Changing a nanobody against a cyanobacterial WYL domain-containing protein

The target was a WYL domain-containing protein from Cyanophyceae, possibly a single domain of it: MQEAAITEINQPWAKDLARVAVTFKLYGRLAFGYTVKPDDDFVGELEGESRQVIRKIFNTFWFLRDLARYWEQCEVIEPKSVRDRALEKITQLAQRYHLDLQ

The starting nanobody, numbered sequentially along its chain, was: QVQLQESGGGLVQAGGSLRLSCAASGRDLRNYQLGWFRQAPGKEREFVAAITWSSGRTYDADSVKGRFAISRDNAKNTVYLQMNSLKPEDTAVYYCAARKYVSRTLKAEEFDYWGQGTQVTVSS

Predicted structure:
Amino acid sequence: MQEAAITEINQPWAKDLARVAVTFKLYGRLAFGYTVKPDDDFVGELEGESRQVIRKIFNTFWFLRDLARYWEQCEVIEPKSVRDRALEKITQLAQRYHLDLQ
Amino acid sequence: QVQLQESGGGLVQAGGSLRLSCAASGRDLRNYQLGWFRQAPGKEREFVAAITWSSGRTYDADSVKGRFAISRDNAKNTVYLQMNSLKPEDTAVYYCAARKYVSRTLKAEEFDYWGQGTQVTVSS
């Protein structure tokens, strides 16, 4: 599993943690080459250059850190809490590079 | 594109067993789900069991849970349905089906590729 995600934390004690279903889109080469992961509840067909995935995650921090390797090729759609966390990180990155996102 | 060929149907006594096979023609079953549906006379096609090809995750209808087991053989590109403790109400035409996406919703209308069907008849 080359795209390490929160789902890689698959230990017995982690099974008691609340899981969140996250809907996200992959674009380009990530969408084309994607293969279903163990915690994926949905892996859509390729639609143009995008693919939708719904995955159960244990920890939002690790999920977003895994996605950060490809910020420009991924979009968190829902839930709002996870999407807002992704937008916060992207905003901080844009501020670091002196970009105006307004 | 995938083509499906079923085999293994037949007549069996109640309490008996059968194994159905579904050979899939295709080189890349990544992100495919394959499964079995059945249709008794006068009824709608009913979900029986499915497997996500790459992960091996399985899904069973409640009506067959504990009695039927779906499995796959990567080397032969084949899906199996082991049917044990067969009942007369299991009598139906069994269809192998496939779709090229993964979902937890397992309705017949969401599967795109179908085999010809194989008759299973369970006598009292």

Every structure and outcome described here came from computational prediction, and none was measured.

Trial 1. The starting design, the first incumbent, received p.Ser55Ala + p.Val102Ile. Ser55 in CDR2 had no steady target contact, while Val102 in CDR3 rested against target Val36 and Val43 and shared a backbone hydrogen bond with Val43. The variant was predicted to come out ahead and became the incumbent. Ile102 kept those contacts, and Ala55 now also leaned on Val36. The binder's Arg57 gained a hydrogen bond to the backbone of target Asp40, while its Ser103 eased away from target Phe42. More nonpolar surface against the target's valines plausibly helped, though neither change was tried alone.

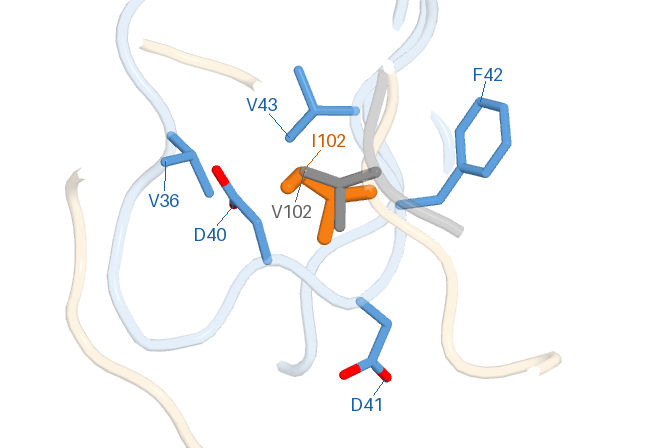
The p.Val102Ile change near target Val36 and Val43, with the old side chain gray, the new one orange and target residues blue. In every panel, a dashed line is a polar contact in that particular model; the discussion ignores those that don't recur across predictions.

Trial 2. The change p.Arg104Trp replaced a CDR3 arginine that lay against target Asp41 and formed a salt bridge with it, close to the like-charged target Lys56. The model suggested that this severely hindered recognition, and the incumbent stayed. The variant could not be placed reliably on the target. Pairing with Asp41 probably mattered more than any repulsion from Lys56.

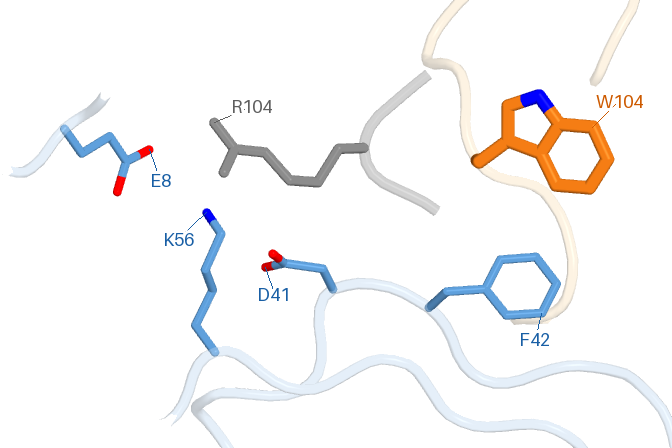
The p.Arg104Trp change overlaid on the incumbent's pose, near target Asp41 and Lys56.

Trial 3. Next came p.Asn31Trp + p.Arg57His. Asn31 in CDR1 hydrogen-bonded to the backbone of target Tyr34 and Val36 and touched Val43. Arg57 in CDR2 bonded to the target's Asp40 backbone and formed a salt bridge with Asp41. Predicted engagement faded sharply, and the pair was dropped. No dependable binding mode emerged. Tryptophan lacks asparagine's compact amide, and histidine is shorter than arginine and mostly neutral, so either could have been responsible.

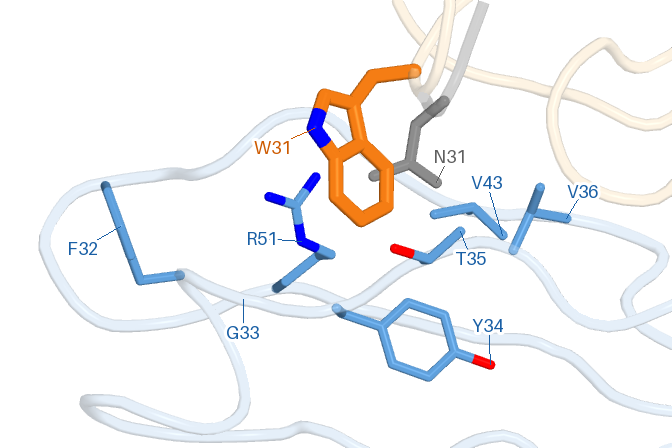
The p.Asn31Trp change overlaid on the incumbent's pose, near target Tyr34, Val36 and Val43.

Trial 4. The change p.Ser103Leu enlarged a CDR3 residue that only grazed target Asp41 and Phe42. The variant was predicted to fall far behind the incumbent and was discarded. Its position on the target became uncertain. Serine's sparse contacts did not explain this, but leucine may have crowded the interface or distorted the loop.

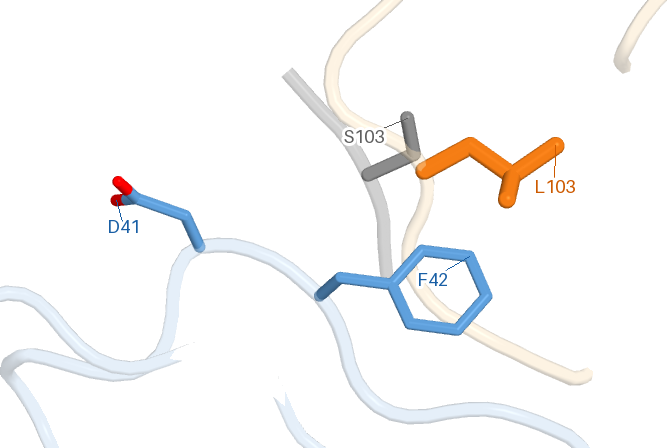
The p.Ser103Leu change overlaid on the incumbent's pose, beside target Asp41 and Phe42.

Trial 5. With p.Tyr101Asp, CDR3 exchanged a ring that lay across target Phe42, Gly44 and Glu45 for a short acid. Modelled recognition suffered heavily, so Tyr101 stayed. No convincing complex was found. The likely costs were the loss of a broad packing surface and a new negative charge near Glu45.

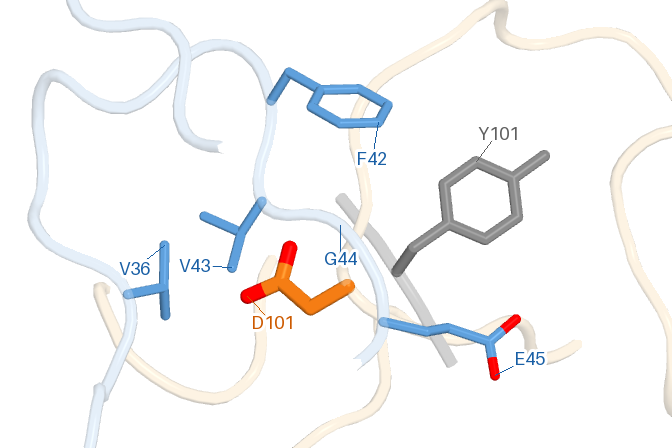
The p.Tyr101Asp change overlaid on the incumbent's pose, near target Phe42, Gly44 and Glu45.

Trial 6. This trial combined p.Lys100Tyr + p.Ile102Val in CDR3. Lys100 rested against target Glu45 in a salt bridge, and Ile102 covered target Val36 and Val43, with a backbone bond to the latter. Engagement was expected to weaken greatly, and neither change was kept. The variant had no trustworthy pose. Because valine had made the same contacts in the starting design, trading the lysine's charge for a bulky ring was the likelier cause, though it was not isolated.

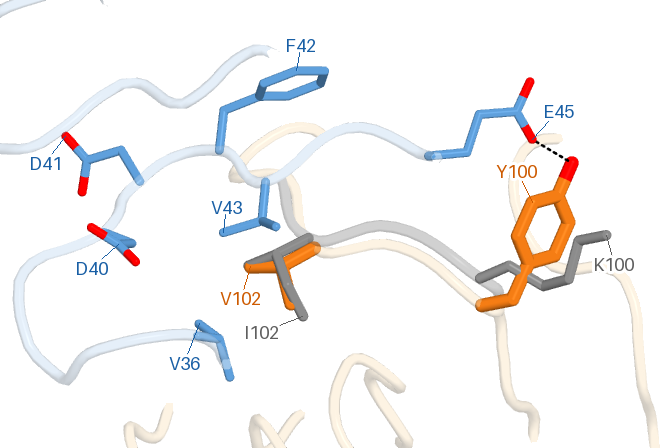
The p.Lys100Tyr + p.Ile102Val changes near target Val36, Val43 and Glu45.

Trial 7. The pair p.Arg57Glu + p.Ser103Met altered the arginine that held target Asp40 and Asp41 and the serine that brushed Asp41 and Phe42. The prediction put the variant well behind the incumbent, which remained. Its placement was unresolved. Glutamate would probably have been repelled by the target's aspartates, and methionine may have been too large, as suspected for leucine.

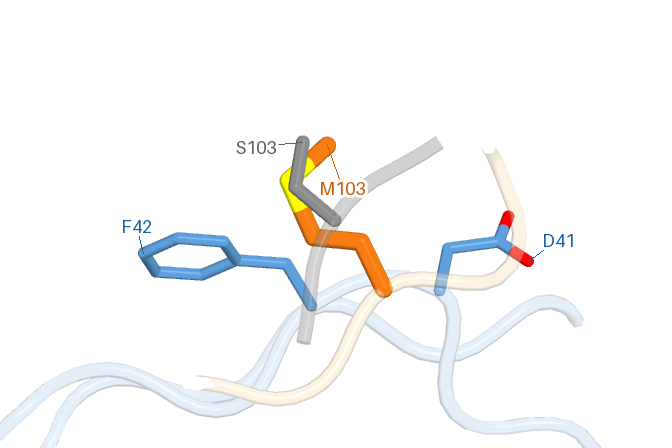
The p.Ser103Met change beside target Asp41 and Phe42.

Trial 8. In p.Ala55Gly + p.Tyr101Trp, the residues replaced were the alanine against target Val36 and the tyrosine over target Phe42, Gly44 and Glu45. The model suggested much poorer recognition, and the pair was set aside. It gave no reliable arrangement of the two proteins. Glycine removed a packing methyl group and tryptophan may have fitted badly, but their effects could not be separated.

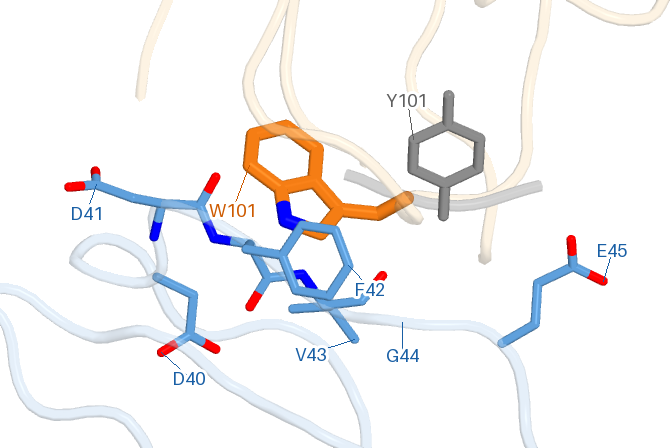
The p.Tyr101Trp change overlaid on the incumbent's pose, near target Phe42, Gly44 and Glu45.

Trial 9. The change p.Ser103Gly removed the side chain that skimmed target Asp41 and Phe42. Predicted engagement declined, and serine was retained. Gly103 made the same faint contacts, so these did not account for the result. Serine may have been small enough to fit while keeping the loop less flexible than glycine did.

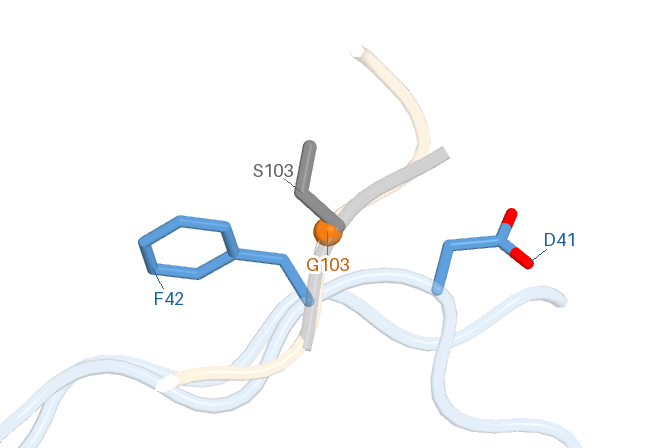
The p.Ser103Gly change beside target Asp41 and Phe42.

Trial 10. Both changes in p.Ala55Ser + p.Tyr59His fell in CDR2, where Ala55 leaned on target Val36 and Tyr59 had no lasting target contact. The variant was predicted to trail the incumbent and was not kept. Ser55 scarcely reached Val36 and His59 made no steady contact, although the binder's Ser103 settled against target Phe42. A polar hydroxyl probably suited the valine less well than alanine's methyl did.

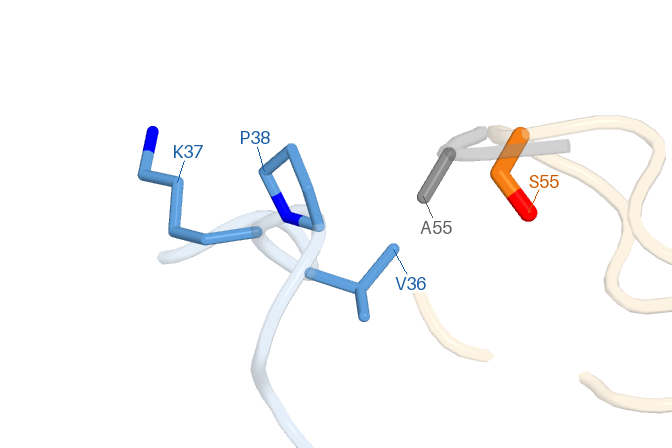
The p.Ala55Ser change near target Val36, Lys37 and Pro38.

Trial 11. The pair p.Asp28Thr + p.Ala55Ser changed a CDR1 aspartate with no steady target contact and the alanine on target Val36. Modelled recognition was weaker, and the incumbent stood. Thr28 found no regular partner, Ser55 again only brushed Val36, and the binder's Arg57 lost its bond to the target's Asp40 backbone. Two declines sharing Ser55 pointed toward a preference for alanine, though each included another change.

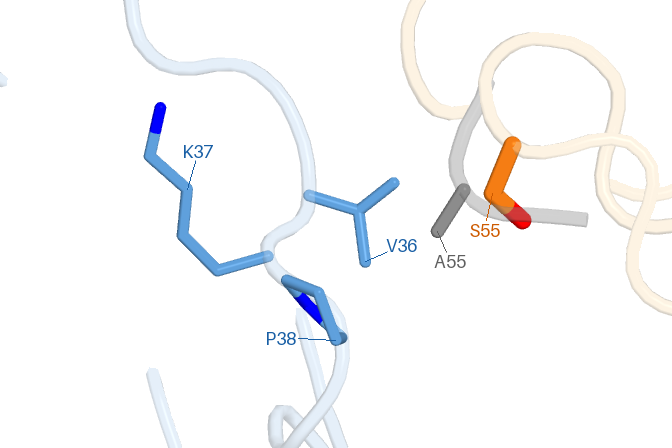
The p.Ala55Ser change with target Val36, Lys37 and Pro38.

Trial 12. Adjacent CDR3 residues changed in p.Ser103Tyr + p.Arg104Ser. Ser103 lightly touched target Asp41 and Phe42, and Arg104 formed a salt bridge with Asp41. Expected engagement dropped steeply, so both original residues stayed. The complex could not be modelled with confidence. Added bulk at 103 and lost charge at 104 each echoed an earlier setback, and either might have sufficed.

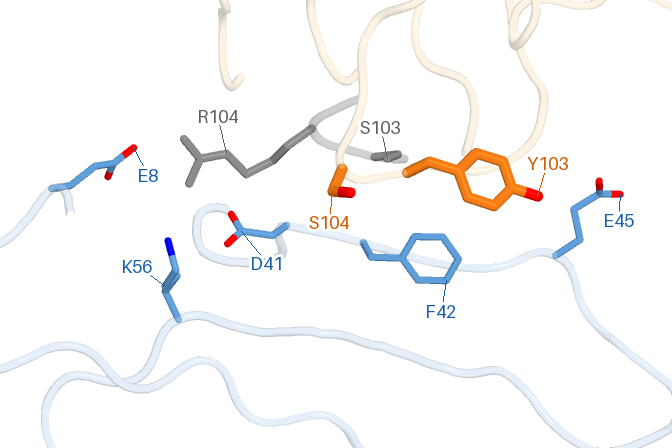
The p.Ser103Tyr + p.Arg104Ser changes overlaid on the incumbent's pose, near target Asp41 and Phe42.

Trial 13. The change p.Thr52Asn affected a CDR2 threonine with no steady target contact in the incumbent. The variant was predicted to come out ahead and became the new incumbent. Asn52 just reached target Val36 and Asp40, while the binder's Arg30 lost a hydrogen bond to the backbone of target Gly33. These shifts did not clearly explain the gain. Asparagine may have helped seat CDR2 against the target's loop.

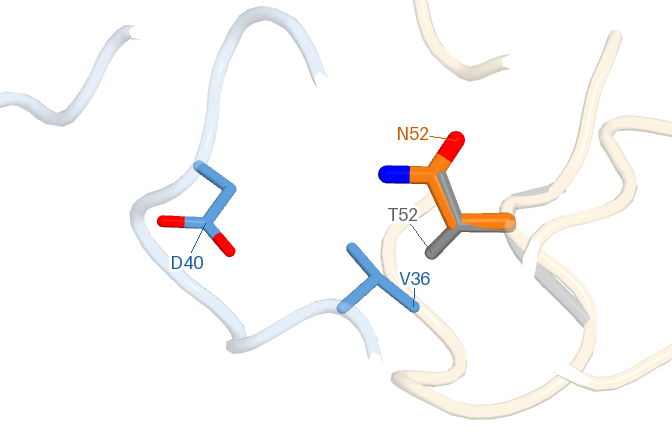
The p.Thr52Asn change near target Val36 and Asp40.

Trial 14. The new incumbent received p.Arg57Gly + p.Ser103Pro. Arg57 now hydrogen-bonded to the backbone of target Pro38 and Asp40 and paired with Asp41, while Ser103 still grazed Asp41 and Phe42. The model suggested that recognition was badly impaired, and the pair was dropped. No credible pose resulted. Glycine could supply none of arginine's side-chain bonds, and proline may have bent CDR3 where it met the target's strand.

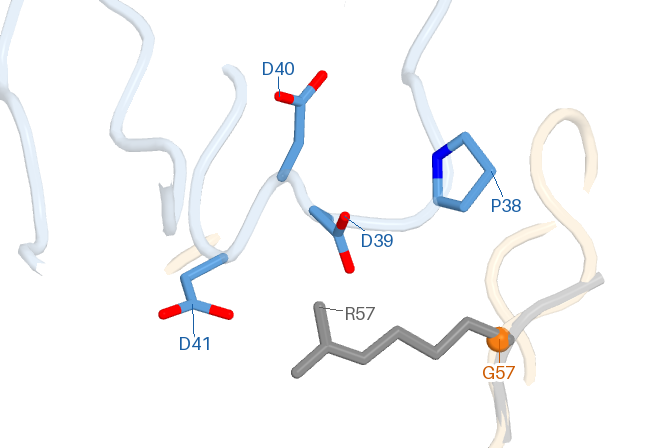
The p.Arg57Gly change overlaid on the incumbent's pose, near target Pro38, Asp40 and Asp41.

Trial 15. The change p.Arg104Phe replaced an arginine that held target Asp41 through packing, a salt bridge and a backbone hydrogen bond. Predicted engagement fell drastically, and Arg104 remained. The variant found no well-defined place on the target. As with tryptophan, a neutral ring apparently could not replace a positive charge beside this aspartate.

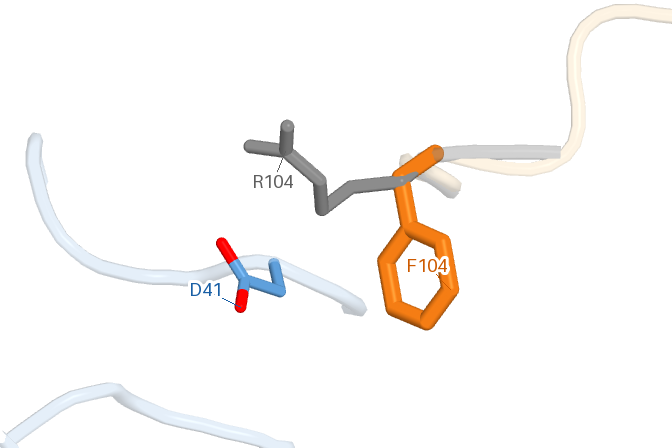
The p.Arg104Phe change overlaid on the incumbent's pose, beside target Asp41.

Trial 16. In p.Ser54Leu + p.Lys100Ser, the outgoing CDR2 serine made glancing contact with target Thr35 and Val36, and the lysine formed a salt bridge with target Glu45. The variant was predicted to finish behind the incumbent and was discarded. Leu54 rested on Thr35, and Ser100 hydrogen-bonded to Glu45. The new packing may not have repaid the lost charge pairing, though leucine could have carried its own cost.

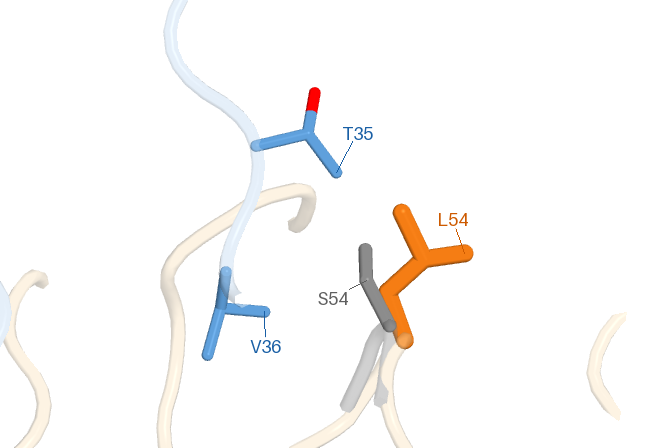
The p.Ser54Leu change near target Thr35 and Val36.

Trial 17. The pair p.Arg30Asn + p.Ile102Met replaced a CDR1 arginine lying on target Thr35 and the isoleucine that covered target Val36 and Val43 and bonded to the Val43 backbone. Modelled recognition was far weaker, and the incumbent held. The binding mode was left uncertain. Asparagine may have been too short to reach Thr35, or flexible methionine may have fitted the valines less snugly than a branched side chain.

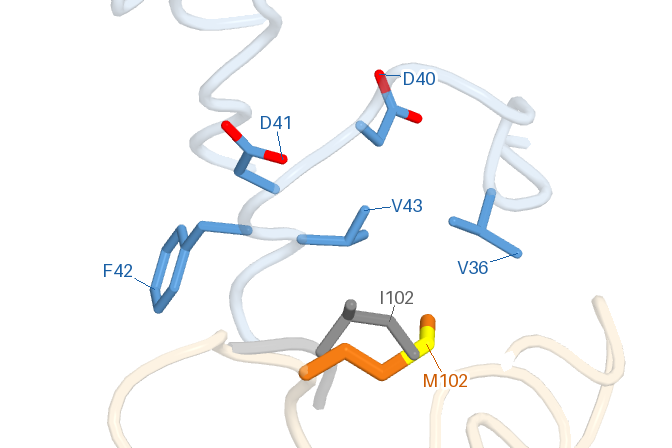
The p.Ile102Met change near target Val36 and Val43.

Trial 18. The change p.Ile102Gly removed the side chain against target Val36 and Val43, at the residue whose backbone paired with Val43. Engagement was expected to fade severely, and isoleucine stayed. The model offered no dependable pose. Glycine could in principle still form the backbone bond, so lost nonpolar packing and a looser loop were the probable causes.

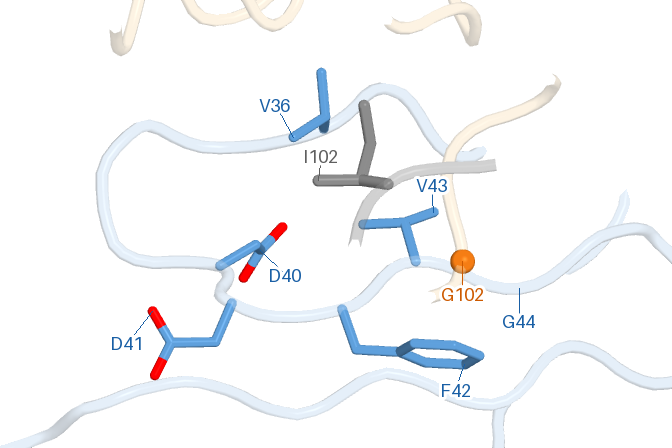
The p.Ile102Gly change overlaid on the incumbent's pose, near target Val36 and Val43.

The best design overall came from trial 13 and carried p.Thr52Asn + p.Ser55Ala + p.Val102Ile. It was predicted to bind far better than the start, with moderate confidence in the modelled interface.

Its sequence was: QVQLQESGGGLVQAGGSLRLSCAASGRDLRNYQLGWFRQAPGKEREFVAAINWSAGRTYDADSVKGRFAISRDNAKNTVYLQMNSLKPEDTAVYYCAARKYISRTLKAEEFDYWGQGTQVTVSS

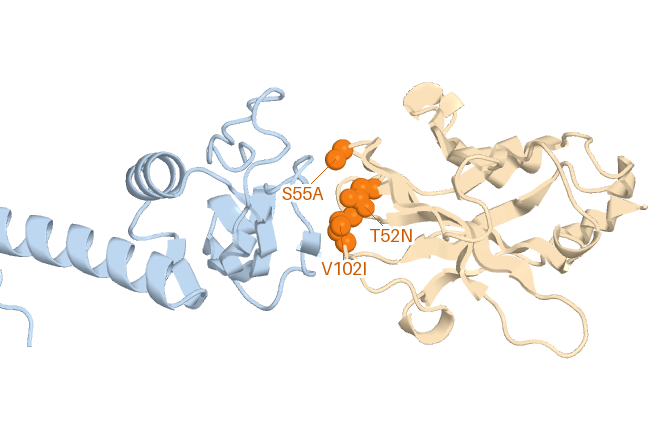
The whole final complex, with the target pale blue, the binder pale orange and side chains that differ from the start as orange spheres.

The predictions favored a binder that met this target's acidic loop and strand with positive charge: Arg57 and Arg104 at target Asp41, and Lys100 at target Glu45. They also favored nonpolar cover for the target's valines, with branched Ile102 against Val36 and Val43, backbone-bonded to the latter, and small Ala55 against Val36. Tyr101 supplied a ring over target Phe42 and Gly44, Asn31 an amide for the backbone of target Tyr34 and Val36, and Arg30 a long side chain along target Thr35. Asparagine was preferred to threonine at binder position 52, and serine to leucine or glycine at 103, although both made only light contact.

The clearest things to avoid, judging by single changes, were a neutral ring at binder position 104, aspartate at 101, leucine at 103, and glycine at 102 or 103. The predictions also argued against replacing Arg30, Asn31, Ala55, Arg57 or Lys100, but that evidence came only from paired changes.